Engineer: The target is a DUF4358 domain-containing protein: MKKYIIGLSAALLLFSGCSNNKVELDPSTAVEKMSEEITFTDQFAPLDSENANRVYGVDADLVEDSTAMVGSGATAESIAMFKAVDAKSAQDIEKQLEVFIDGYIEGYSDYKPEEVPKLESAIIERKDVYVVLCISADNDAAKKVVSDTLNG

The starting minibinder is: SKDYILAAFLNNLLFIFKLLREQARAKGSGEGIQARLRFLDEWEREVRRAKARAMRRIARRKRLGLD

The predicted pose of the binder on its target:
Amino acid sequence: MKKYIIGLSAALLLFSGCSNNKVELDPSTAVEKMSEEITFTDQFAPLDSENANRVYGVDADLVEDSTAMVGSGATAESIAMFKAVDAKSAQDIEKQLEVFIDGYIEGYSDYKPEEVPKLESAIIERKDVYVVLCISADNDAAKKVVSDTLNG
Amino acid sequence: SKDYILAAFLNNLLFIFKLLREQARAKGSGEGIQARLRFLDEWEREVRRAKARAMRRIARRKRLGLD
Repeated sequence: MKKYIIGLSAALLLFSGCSNNKVELDPSTAVEKMSEEITFTDQFAPLDSENANRVYGVDADLVEDSTAMVGSGATAESIAMFKAVDAKSAQDIEKQLEVFIDGYIEGYSDYKPEEVPKLESAIIERKDVYVVLCISADNDAAKKVVSDTLNG
Repeated sequence: SKDYILAAFLNNLLFIFKLLREQARAKGSGEGIQARLRFLDEWEREVRRAKARAMRRIARRKRLGLD
């Protein structure tokens, strides 16, 4: 009798793990939560989808919803999430964010070279229709927060 | 040219400063808000100076045929 109860409990735990492989996220809620968990040194302000798409150079036609929190420009720090209209569009957004990072490396190399290491280690992570960009004071620690958010 | 890339980057920063000012003014006018506006003004002046330098280098290269 006790052996069967223990075996059944283990099976239930395994089943629960398997059912959590897809995540539904709201960009504004996710960005706000990550901004509280990740180390930033700048003061942040939110951007709505239109302004987030424009600032990061992301084609709005690819985007269902998006949010960013940006610093002052005195640091390169920011965090954004884009929900693409489909998985192919998420791949295109990822490439557009790589272009944004490359342009910011060039700009900060001249303007404030001390910020360049943050950009060189910036996080761009895609899962399903979601793409996150994060530039923080500690991108190694931030990577776990971003991955946990995308993977649920 | 790297100066054109730099100018485009600095224009993006100026756009961000415009958005941040609008948001700060919408929150009120207390001392904390005024301090943030002064901070943004300081950094905007730096960005505008860097942009002016980049634009002068672009113009000089064009006059000398160095593009």

All structures and binding outcomes here are computed, not measured.

For the first trial, what is the predicted impact of the binder replacement Phe9→Asp?

Analyst: Predicted binding strength falls sharply. Phe9, in the binder's first helix, nestles against the target's Tyr104, Gly107, Tyr108 and Tyr111. With aspartate, no reliable bound arrangement emerges, probably because a small charged group is a poor substitute for a nonpolar ring among these tyrosines.

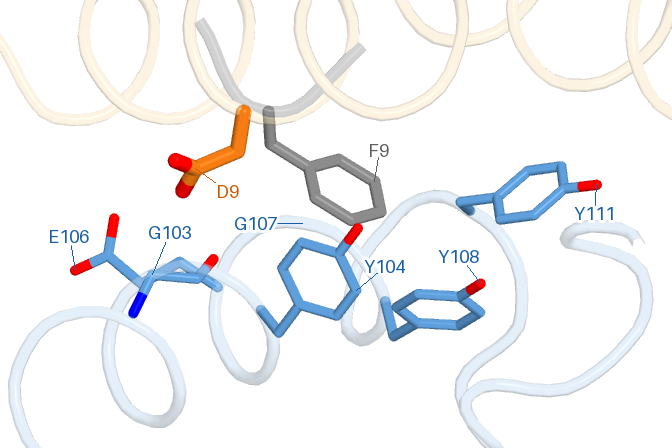
Phe9→Asp is shown with the old side chain gray, the new one orange and target residues blue, including Tyr104, Tyr108 and Tyr111. Dashes in these pictures mark polar contacts in a single prediction; only those that persist from model to model count as bonds in the text.

Engineer: Is Gln23→Trp expected to make the binder stickier?

Analyst: No, predicted binding is about unchanged, so Gln23 stays. Its hydrogen bond to the backbone of target Pro46 gives way to tryptophan packing against Ala45 and Pro46, perhaps an even trade. Binder Leu6 also loses contact with target Gly107.

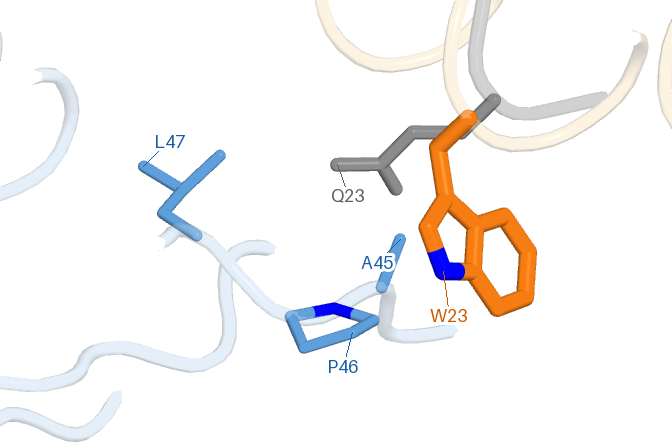
Gln23→Trp is shown with target Ala45, Pro46 and Leu47.

Engineer: Would Leu19→Glu with Arg36→Lys strengthen the modelled grip?

Analyst: No, the modelled grip is far weaker, and the binder's placement becomes uncertain. Originally, Leu19 rests against target Leu47 and Asn51, while Arg36, in the binder's second helix, hydrogen-bonds to target Gln43. Either the new charge or the shorter hydrogen-bond donor could be responsible.

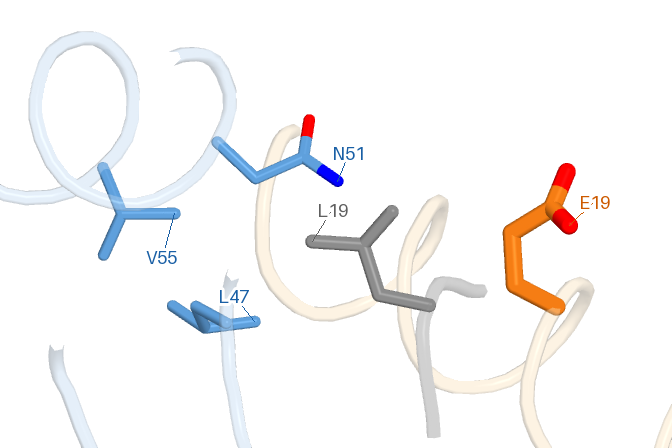
Leu19→Glu is shown with target Leu47, Asn51 and Val55.

Engineer: What does Phe9→Arg do to predicted binding strength?

Analyst: The predicted strength decreases, and there is no dependable pose. Arginine can stack against aromatic rings, but apparently cannot stand in for phenylalanine among the target's tyrosines.

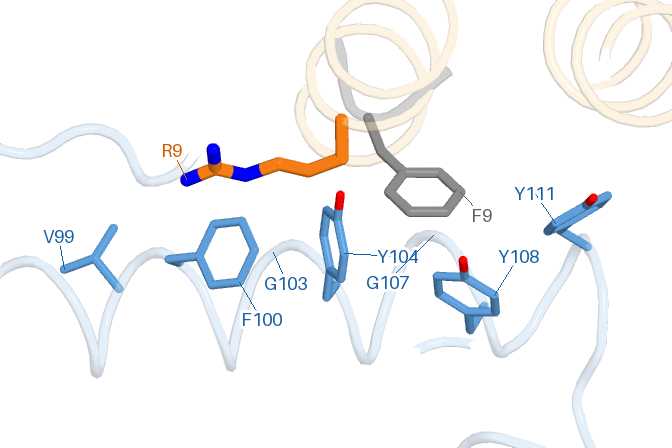
Phe9→Arg is shown with target Phe100, Tyr104, Tyr108 and Tyr111.

Engineer: Is Phe15→Gln predicted to make it stickier?

Analyst: No, it is predicted to be less sticky. Phe15, in the first helix, lies against target Arg54 and Val55. The glutamine variant cannot be placed with confidence, which suggests that the ring's nonpolar surface matters.

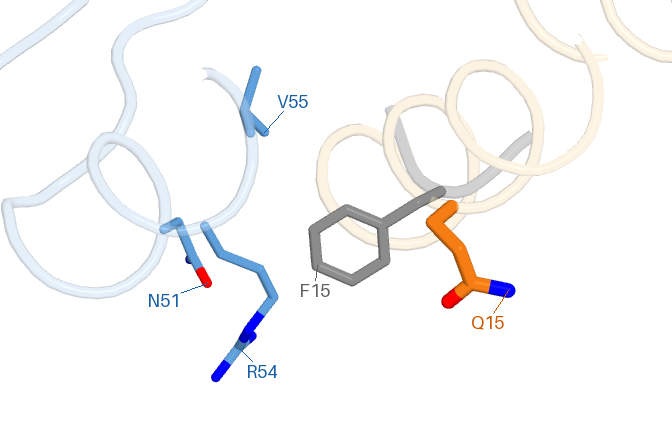
Phe15→Gln is shown with target Asn51, Arg54 and Val55.

Engineer: Would Leu20→Lys tighten the computed grip?

Analyst: No, computed binding stays roughly where it was, so Leu20 remains. This first-helix leucine only grazes the target, whereas lysine meets target Ala45 and hydrogen-bonds to the Gly71 backbone. Binder Leu10 gains contact with target Tyr111, while binder Phe17 loses target Ser72.

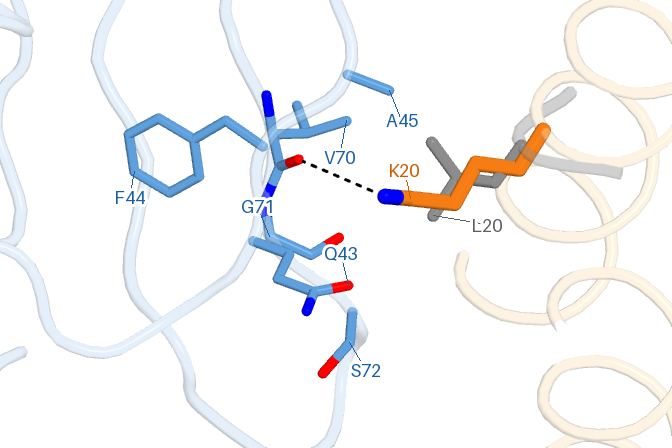
Leu20→Lys is shown with target Ala45, Val70, Gly71 and Ser72.

Engineer: What is the impact of Phe9→Gln?

Analyst: Predicted binding strength decreases, with no trustworthy pose. Glutamine is neutral, so losing the ring's packing against the target's tyrosines seems costly even without adding a charge.

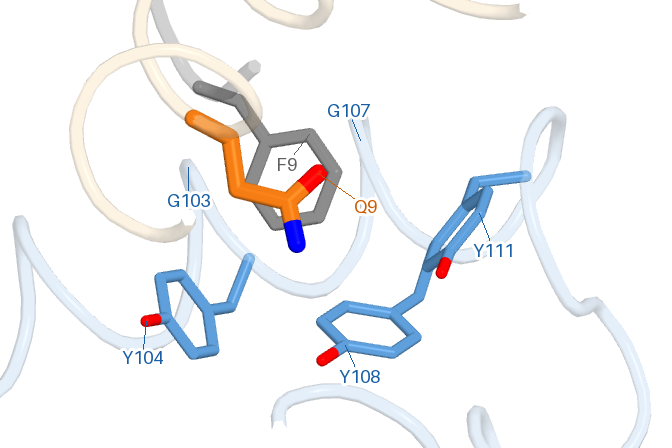
Phe9→Gln is shown with target Tyr104, Gly107, Tyr108 and Tyr111.

Engineer: Is Leu6→Ile expected to give a stickier binder?

Analyst: Yes, far stickier in the prediction, and this becomes the best design so far. From the first helix, leucine touches target Gly107 and Asp110; isoleucine keeps only Asp110, while binder Leu10 gains target Tyr111. Branching nearer the backbone may seat the helix better, though the contacts hardly explain so large a gain.

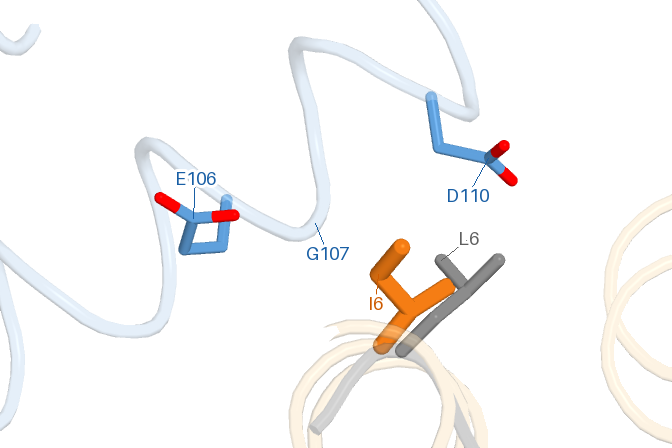
Leu6→Ile is shown with target Glu106, Gly107 and Asp110.

Engineer: With Ile6 carried forward, would Lys2→His plus Phe9→Tyr strengthen the predicted grip?

Analyst: No, the predicted grip weakens greatly. His2 hydrogen-bonds to target Glu106, which lysine rests against. Tyr9 keeps target Tyr104 but exchanges Gly107, Tyr108 and Tyr111 for Phe100 and Gly103, while binder Leu13 gains target Tyr104 and Tyr108. The hydroxyl may displace the ring, but this trial isolates neither replacement.

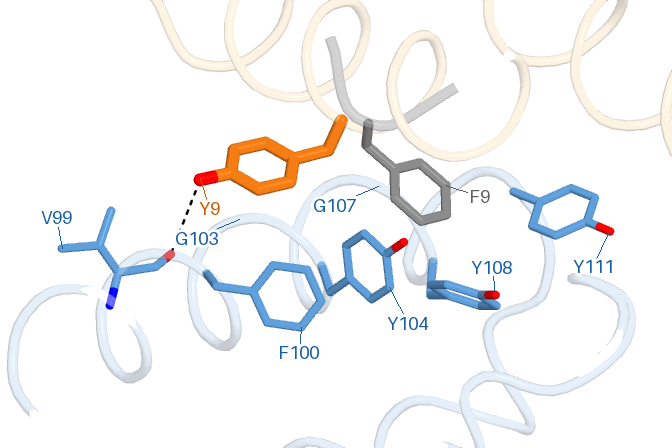
Phe9→Tyr is shown with target Phe100, Gly103, Tyr104 and Tyr108.

Engineer: How does Val47→Tyr affect computed binding?

Analyst: Computed binding strength decreases. Val47, in the second helix, touches target Tyr111. Tyrosine keeps that contact and hydrogen-bonds to the backbone of target Ser72 and Gly73, but binder Leu13 loses Tyr111. The larger ring may disturb neighbouring packing.

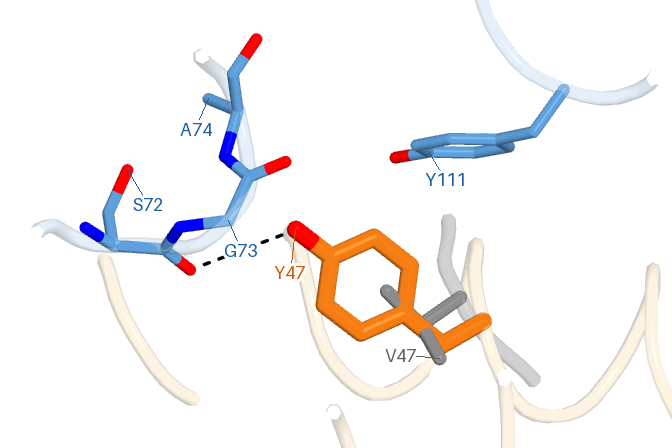
Val47→Tyr is shown with target Ser72, Gly73, Ala74 and Tyr111.

Engineer: Is Lys2→Gly predicted to add stickiness?

Analyst: No, the prediction is about the same, and Lys2 stays. Its packing against target Glu106 nearly vanishes with glycine, suggesting that this side chain at the start of the first helix contributes little.

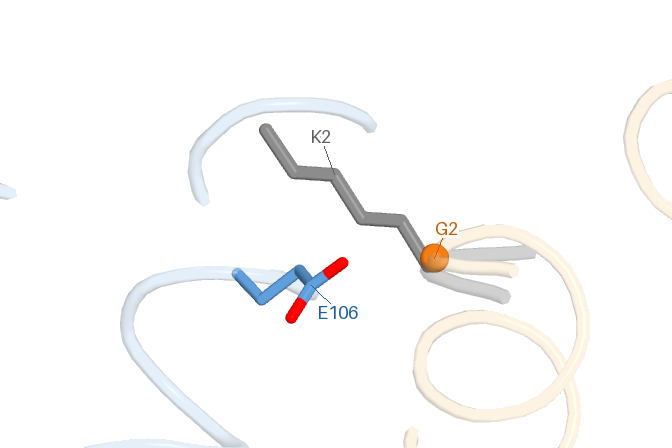
Lys2→Gly is shown with target Glu106.

Engineer: Would Lys2→Arg strengthen the modelled grip?

Analyst: No, modelled binding holds roughly level, so lysine remains. Arginine turns the packing contact with target Glu106 into a salt bridge, whose benefit may be offset by the cost of shedding water.

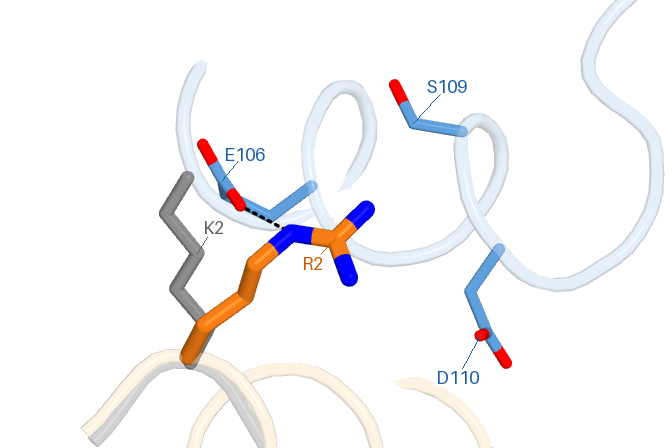
Lys2→Arg is shown with target Glu106, Ser109 and Asp110.

Engineer: What is the impact of Ile16→Leu with Val47→Met?

Analyst: Predicted binding strength decreases. Leu16, in the first helix, keeps target Val55 and adds Val70, while Met47 meets target Gly107 instead of Tyr111. The binder shifts, its Lys2 and Ile5 leaving target Glu106 and its Ile6 leaving Asp110. Either change in shape could drive this.

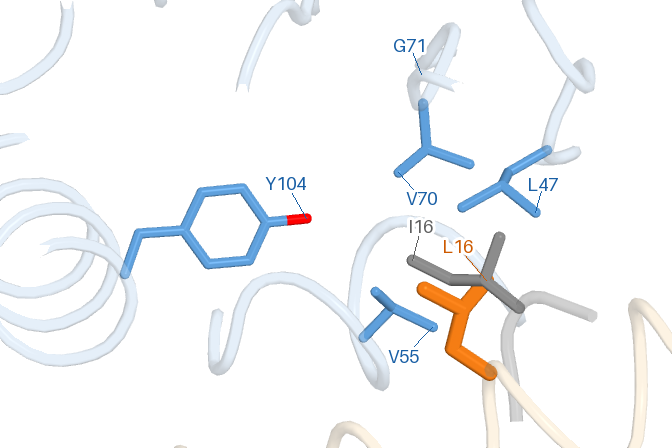
Ile16→Leu is shown with target Leu47, Val55, Val70 and Tyr104.

Engineer: Is Phe9→Gln expected to make the binder stickier now that it has Ile6?

Analyst: No, it is expected to be far less sticky. Glutamine touches target Gly103, Tyr104 and Gly107 but lacks the ring's contacts with Tyr108 and Tyr111. Binder Asn12 also loses its hydrogen bond to target Tyr104. New contacts, including a salt bridge from binder Arg53 to target Asp110, apparently cannot compensate.

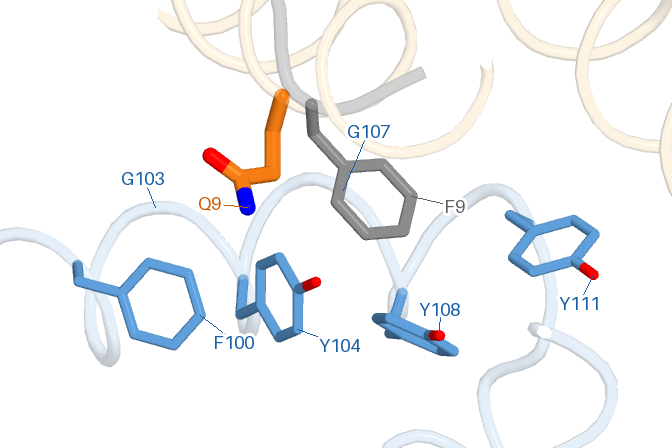
Phe9→Gln is shown with target Gly103, Tyr104, Tyr108 and Tyr111.

Engineer: Would Phe15→Glu tighten the predicted grip?

Analyst: No, the predicted grip is much weaker. Glutamate still lies against target Arg54 and adds a salt bridge to it, but loses Val55. As with glutamine here, giving up nonpolar cover is the probable cost.

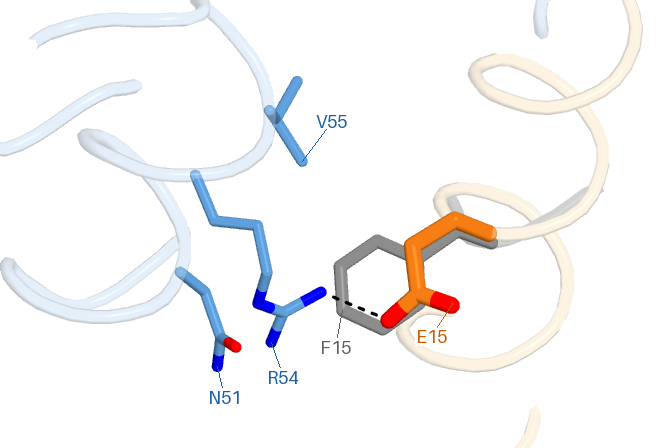
Phe15→Glu is shown with target Asn51, Arg54 and Val55.

Engineer: What do Trp43→Val and Glu46→Asp do together?

Analyst: Predicted binding strength increases, and both second-helix replacements join the best design so far. Tryptophan contacts target Ala74 and Lys112, while valine keeps only Ala74. Either acid at binder position 46 merely brushes target Tyr111. Less bulk may suit the target's loop at Ala74, but neither replacement can be credited alone.

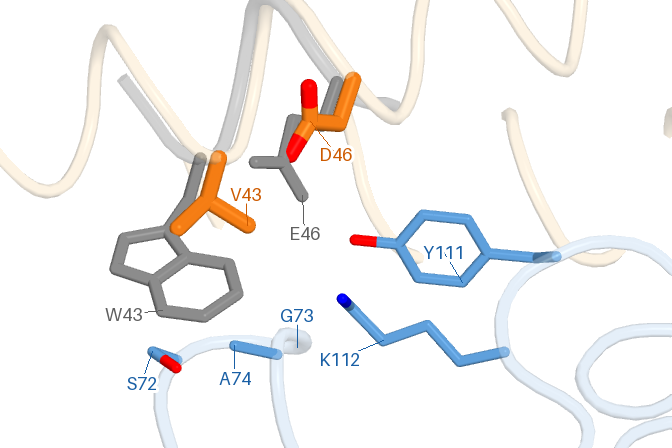
Trp43→Val and Glu46→Asp are shown with target Ala74, Tyr111 and Lys112.

Engineer: Is Phe17→Leu predicted to make that design stickier?

Analyst: Yes, it is predicted to be stickier, and Leu17 is kept. Both side chains only skim target Ser72 from the first helix, so the benefit may be indirect. Binder Arg36 goes from touching target Gln43 to hydrogen-bonding with it, and binder Val43 and Ala50 gain target Ser72 and Tyr111, respectively.

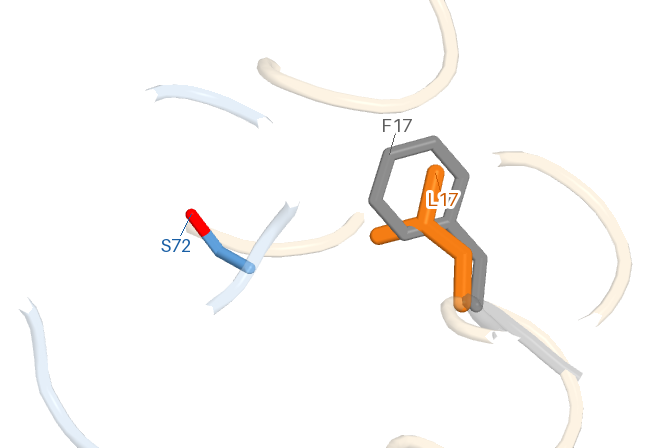
Phe17→Leu is shown with target Ser72.

Engineer: Would Lys2→Glu strengthen the computed grip?

Analyst: No, computed binding is about level, so Lys2 stays. Like lysine, glutamate rests against target Glu106, now putting like charges close together, and binder Ile6 also gains contact with Glu106. Charge seems to matter little here.

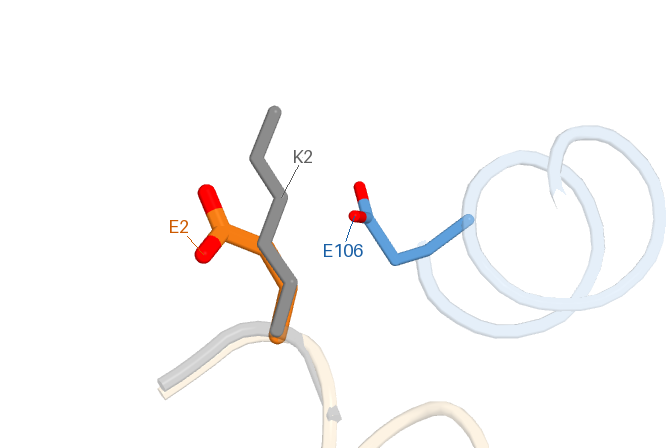
Lys2→Glu is shown with target Glu106.

Engineer: Which design is best overall?

Analyst: The one carrying Leu6→Ile, Phe17→Leu, Trp43→Val and Glu46→Asp, which has a confidently modelled interface and is predicted to bind far better than the start: SKDYIIAAFLNNLLFILKLLREQARAKGSGEGIQARLRFLDEVERDVRRAKARAMRRIARRKRLGLD

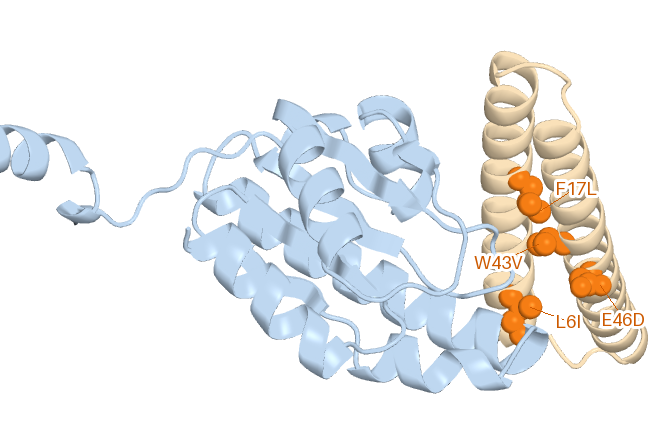
The final complex is shown with the target pale blue, the binder pale orange and side chains that differ from the start as orange spheres.

Engineer: What does this target want from a binder?

Analyst: The predictions favor phenylalanine at binder position 9, among target Tyr104, Tyr108 and Tyr111, and at 15, over target Arg54 and Val55. They prefer isoleucine at 6, beside target Asp110, and modest nonpolar side chains near the target's Ser72 to Ala74 loop and Tyr111: the binder's Leu17, Val47 and Val43, the last tested only with Asp46. Binder Asn12, Gln23 and Arg36 supply hydrogen bonds, while position 2 tolerates glycine or either charge.

They disfavor charged or amide side chains at 9 and 15, and tyrosine at 47. The binder pairs Glu19 with Lys36, His2 with Tyr9, and Leu16 with Met47 also fare poorly. Overall, the predictions favor preserving nonpolar packing over adding a hydrogen bond or salt bridge at its expense.